Nanobody substitutions against a Streptomycetaceae carrier domain-containing protein

The target is a carrier domain-containing protein from Streptomycetaceae: MSPVQSILRSALTAKFEVPGSAIVPEASLESLGLDSLSLAELALILQEELGVKVEEHETAGSTTVGELSRVLLAKCATATAGAQ

The starting nanobody, numbered sequentially along its chain: EVQLVESGGGLVQPGGSLRLSCAASGFTISDYVMAWFRQAPGKEREGVSGIVVSSGRAYYADSVKGRFTISSDNAKNTVYLQMNSLRPEDTAVYYCARIDFTLSSDGNDTPYYYWGKGTLVTVSS

A model of the two together, with the target as the first chain:
């Protein structure tokens, strides 16, 4: 399991109590029960855990789990590990 | 069969430009993250640029921001890297990559990396 997949799944299941069976690529974040505050918290958690900037529009309620995963993968692929 | 074929590499003087192409076959690029990586002699392979093809969102390593532009032509199933203001430190083999993974309800996620064979870019006087 890649760090992106592991961190995203863990955040959704542990922090936001999303059932693991509901976490599929086509599911929108709002369909998983995340409201505007939860979406903002998710962006902060992902930014902290992955070390990449996560912008508010990247975790919009209409964003699917699959699309968010692809955004995070692209950001991580181009991030330099220079800060640590 | 999935194939990524890079082209457009060559020898160029500092300050010059090159455009790399990555022709994809065996899959539709619009469903994936497509990316360019590079590897200079004696260094680790590093990410240069990535694009979420479905949305067109592009990302860049700090070292190339403002100089390189990633784009796609979905009708040709091809990804491009326009490289401007080239420097000697940009000398490397450039690889096209497909990056994707599957999220499953049982938690068994399987990330994919599919690599082309690379195209050499040499920036030298």

All structures and changes in binding described here are computed, not measured.

Trial 1 makes two CDR3 substitutions, I99→L and S105→Q. The old residues rest on target L73 and S21, respectively. The variant is predicted to bind about equally well. L99 keeps the L73 contact, as suits a similar hydrophobic side chain, while Q105 only grazes target G20 and S21. The starting sequence remains the working design.

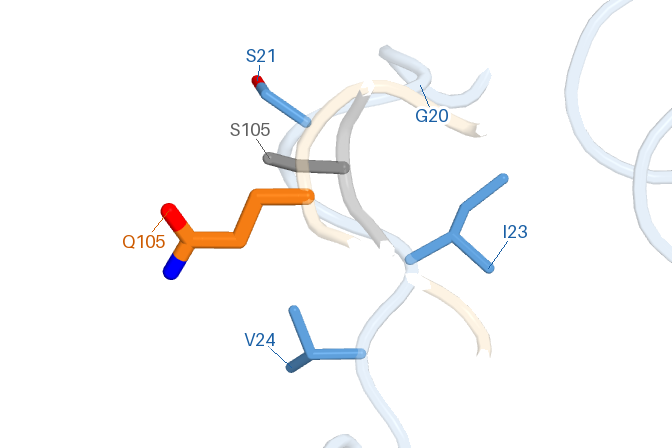
S105→Q near target G20, S21 and I23, with the old side chain gray, the new one orange and the target blue. Each close-up shows one of several predicted models, with close polar atoms joined by dashes; only those that persist from model to model count as bonds in the text.

Trial 2 combines D31→S in CDR1, G50→N in CDR2 and D109→F in CDR3. D31 and G50 skim target R70 and T78, while D109 lies against target Q5 and forms a salt bridge with R9. With these substitutions, the binder's predicted hold loosens sharply. No reliable pose emerges. Phenylalanine cannot replace the salt bridge, a plausible cause, but the three effects cannot be separated.

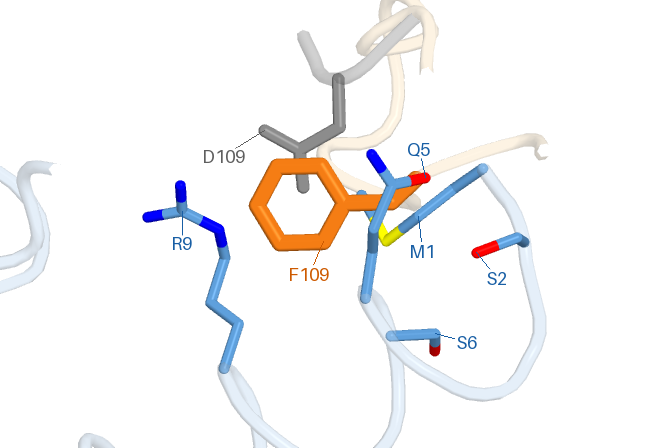
D109→F near target Q5, S6 and R9, laid onto the earlier pose.

Trial 3 is Y32→D in CDR1, where the tyrosine brushes target R70. The thing to know about this substitution is that it leaves the predicted interaction about the same. D32 finds no steady partner, and binder I99 loses contact with target L73. Position 32 seems peripheral, and the tyrosine stays.

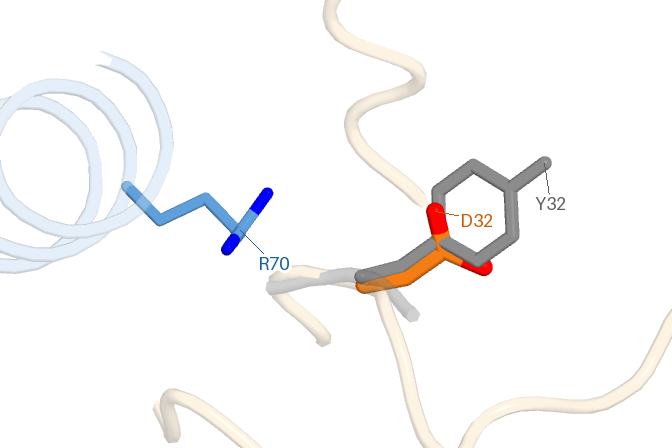
Y32→D beside target R70.

Trial 4 brings together G50→S and, in CDR3, T102→S and T110→F. G50 is marginally in contact with target T78, as both threonines are with target Q5. The combination makes predicted binding stronger. S50 sits against target A74 and hydrogen-bonds to its backbone. F110 lies on target M1 and makes a backbone hydrogen bond with Q5. S102 still only grazes Q5, and binder S105 leaves target S21. The new hydrogen bonds may explain the gain, though no substitution is isolated. All three enter the working design.

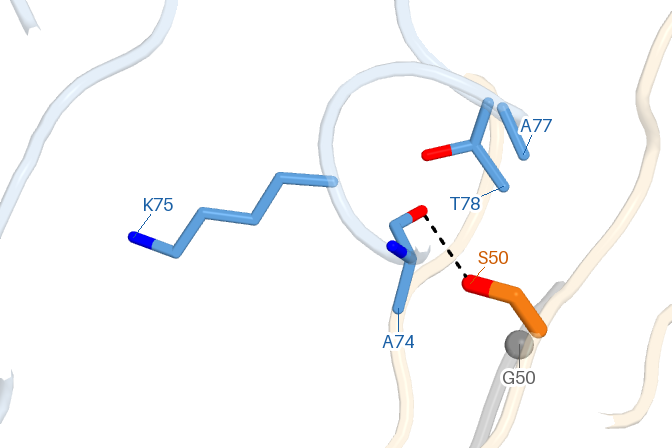
G50→S beside target A74, K75, A77 and T78.

Trial 5 is Y59→L in CDR2. The tyrosine hydrogen-bonds to target E58 and lies across A74 and K75. In this mutant, predicted binding is greatly diminished. The model cannot place the binder with confidence. Leucine lacks both the hydroxyl and the flat ring, which probably anchor this loop together.

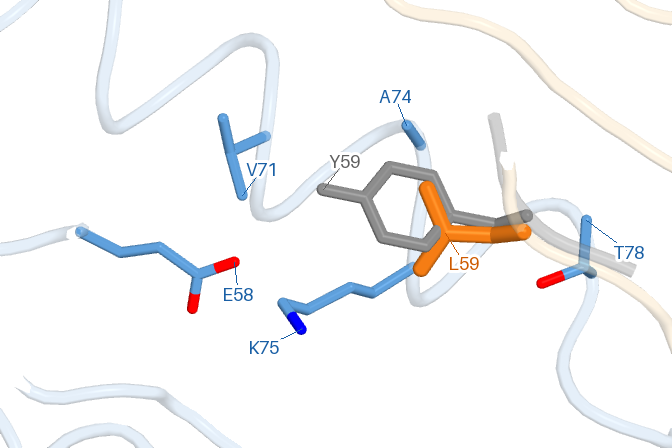
Y59→L near target E58, A74 and K75.

Trial 6 combines Y59→W, S105→R and D109→Y. Y59 holds target E58, A74 and K75, S105 skims target R9, and D109 touches Q5 and pairs with R9. The variant is predicted to bind far worse. Its pose is uncertain. Losing the tyrosine hydroxyl, removing the salt bridge and putting a positive charge near target R9 could each contribute.

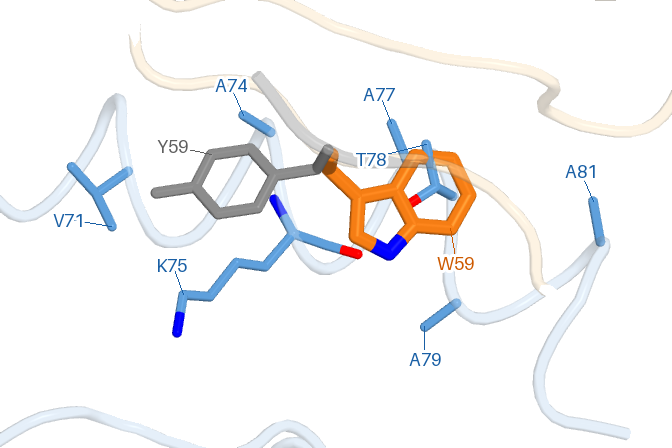
Y59→W near target A74, K75 and T78, laid onto the earlier pose.

Trial 7 makes S50→V and V52→T in CDR2. S50 bonds to the backbone of target A74, and V52 rests on target R70 and V71. With this pair, the modelled hold loosens greatly. No dependable pose is found. Valine cannot make the serine's hydrogen bond, and threonine adds polarity to a hydrophobic contact, so either may be responsible.

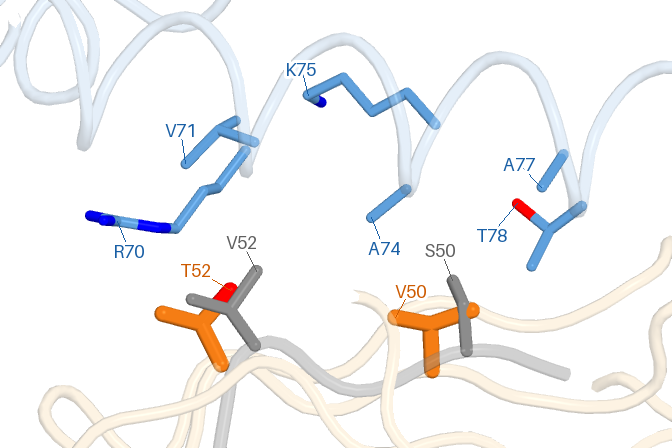
S50→V and V52→T near target R70, V71 and A74.

Trial 8 pairs S50→D with S102→Q. S50 is hydrogen-bonded to target A74, whereas S102 hardly reaches target Q5. The thing to know about the pair is that it severely weakens the predicted interaction. The binder has no settled placement. A carboxylate probably sits poorly against the target's helix backbone, although Q102 may share the blame.

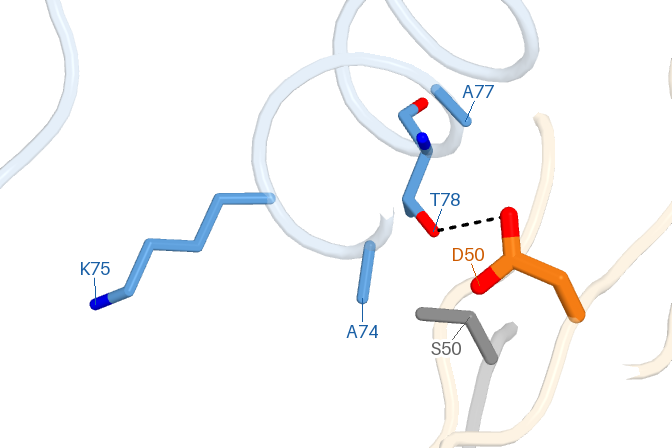
S50→D beside target A74, K75, A77 and T78.

Trial 9 is Y59→D, replacing the ring that covers target A74 and K75 and bonds to E58. It makes predicted binding weaker. D59 still touches A74 and K75, but the E58 bond is gone, and binder R57 comes close to the like charge of target K75. The missing bond is a likely cost for both aspartate and leucine here. The contacts do not explain why aspartate fares less badly.

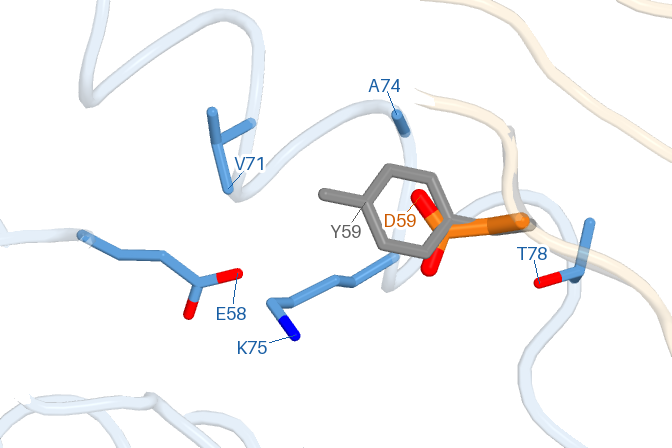
Y59→D near target E58, A74 and K75.

Trial 10 combines V33→I in CDR1 with S104→T and F110→I in CDR3. V33 sits on target R70 and A74, S104 makes a backbone hydrogen bond with target R9, and F110 touches target M1 and bonds to Q5. In the triple mutant, computed binding is much diminished. I33 adds target L73, I110 keeps M1, and binder Y113 reaches target A83. However, both backbone hydrogen bonds disappear, and binder V52 loses target V71. The extra packing apparently cannot offset these losses.

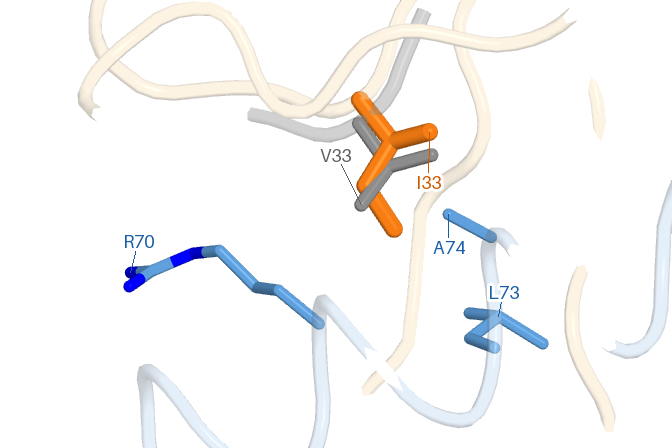
V33→I beside target R70, L73 and A74.

Trial 11 makes S50→W and I99→L, at residues that contact target A74 and L73, respectively. The variant is expected to bind far worse. It yields no trustworthy pose. Since I99→L is tolerated in trial 1, tryptophan is the likelier cause, probably being too bulky for the space beside target A74.

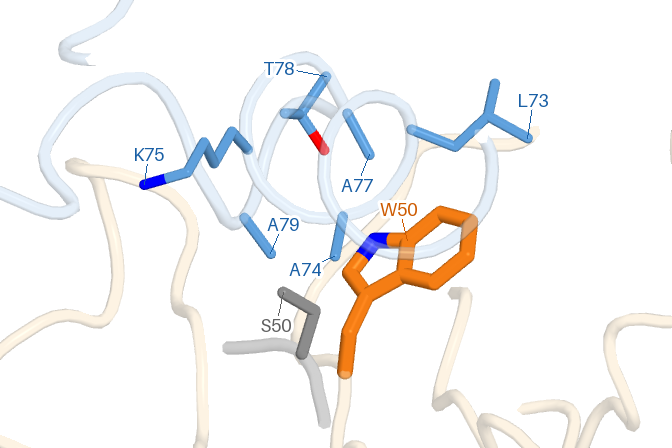
S50→W near target L73, A74, A77 and T78.

Trial 12 is V33→Y, where the valine nestles against target R70 and A74. With this substitution, the predicted hold loosens drastically. The model settles on no pose. The binder seems to approach the helix too closely here to accommodate an aromatic ring.

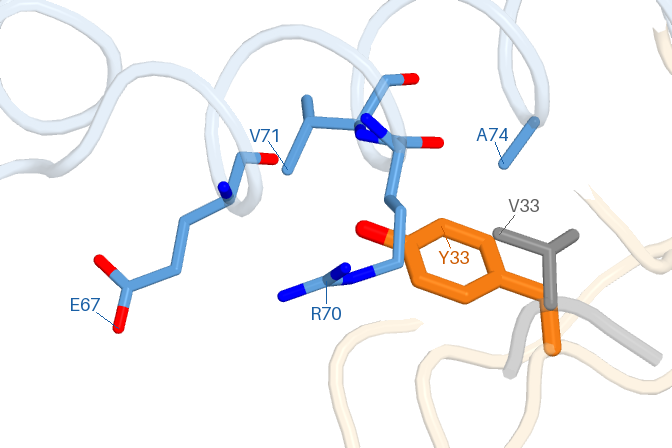
V33→Y near target R70, V71 and A74.

Trial 13 combines D31→Q, S50→I and F110→W. D31 brushes target R70, S50 bonds to target A74, and F110 contacts target M1 and Q5. The thing to know about this set is that it greatly weakens the modelled interaction. Its placement is unresolved. Isoleucine removes the hydroxyl at position 50 and adds bulk, a plausible cause, but the other substitutions cannot be excluded.

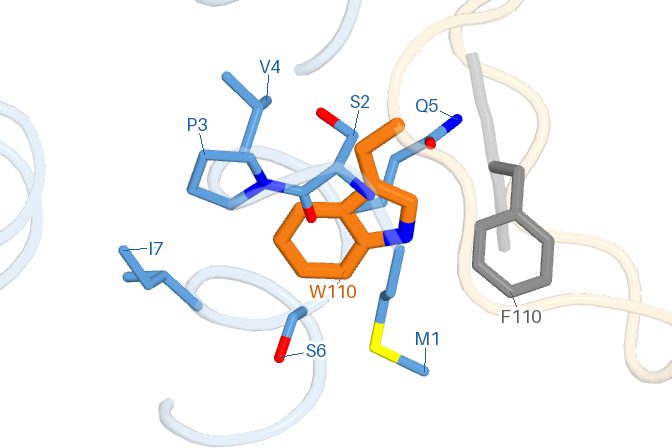
F110→W near target M1, P3 and Q5, laid onto the earlier pose.

Trial 14 pairs S50→D with F101→E in CDR3. S50 bonds to target A74, and the F101 ring spans target Q5, S69 and L73. The pair makes predicted binding much weaker. No convincing pose results. Both substitutions put charge into close, uncharged contacts, which is probably costly. S50→D also appears in trial 8, so the effect of E101 itself is unknown.

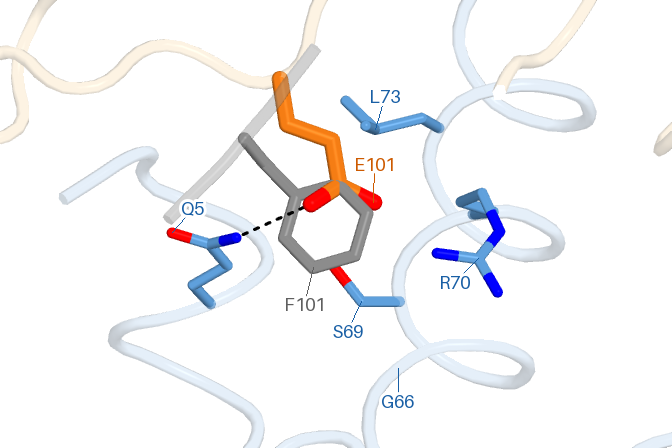
F101→E near target Q5, S69 and L73.

Trial 15 makes L103→F and D106→G in CDR3. In the working design, L103 rests on target V65 and D106 has no steady partner. In this mutant, predicted binding is enhanced. F103 reaches target Q5 and P25 as well as V65, while G106 grazes target R9. Binder F110 and P111 lose target M1 and S2, respectively. The ring may fill this largely hydrophobic patch better, and glycine may let the loop adjust, but neither is tested alone. Both join the working design.

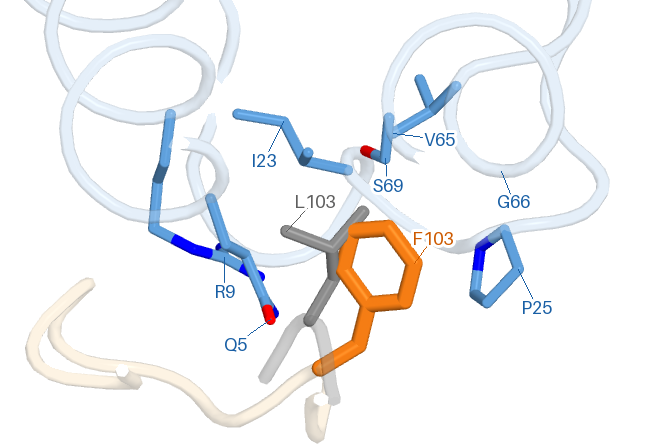
L103→F near target Q5, I23, P25 and V65.

Trial 16 is P111→E in CDR3, where the proline now touches target M1 and L73. The variant is predicted to bind better. E111 lies against target P3 and L73, binder D109 regains its salt bridge with target R9, and binder S102 loses a backbone hydrogen bond with target Q5. The glutamate makes no salt bridge itself, so the gain may come from freeing the loop of proline's constraint. The substitution is kept.

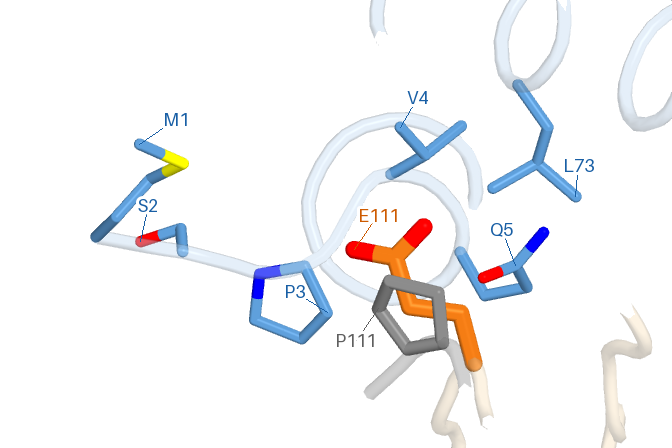
P111→E near target M1, P3 and L73.

The best design carries G50→S, T102→S, L103→F, D106→G, T110→F and P111→E. It has a confidently modelled interface and is predicted to bind far better than the start: EVQLVESGGGLVQPGGSLRLSCAASGFTISDYVMAWFRQAPGKEREGVSSIVVSSGRAYYADSVKGRFTISSDNAKNTVYLQMNSLRPEDTAVYYCARIDFSFSSGGNDFEYYYWGKGTLVTVSS

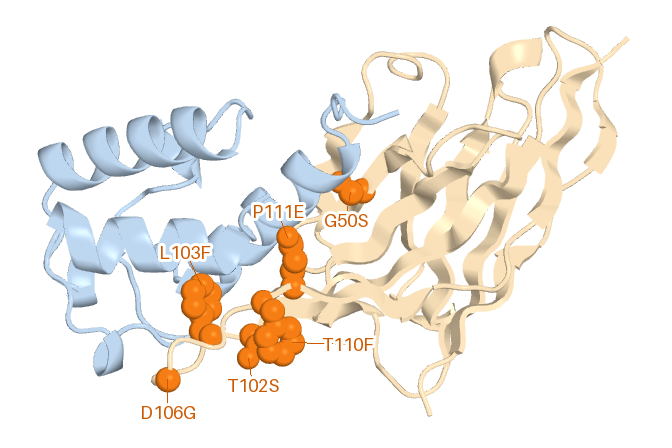
The final complex, with the target pale blue, the binder pale orange and the substituted side chains as orange spheres.

Along the target helix that carries R70 and A74, the predictions favor compact binder side chains: valines at 33 and 52, and a serine at 50 that bonds to the A74 backbone. They favor tyrosine at 59, whose hydroxyl reaches target E58. Binder F37, in the framework, also rests on target A77.

In CDR3, they favor isoleucine or leucine at 99 against target L73, and aromatic rings at 101 and 103. In the final model, F101 covers target Q5, G66, S69 and L73, and F103 covers target Q5, L8, R9, I23 and V65. Target R9 is held by a backbone hydrogen bond from binder S104 and a salt bridge from binder D109, and glutamate is preferred to proline at binder position 111.

The clearest things to avoid are replacing binder Y59 and putting a large ring at 33. Variants with anything larger than serine at 50, or without the aspartate at 109, also have much weaker predicted binding, though each carries other substitutions too.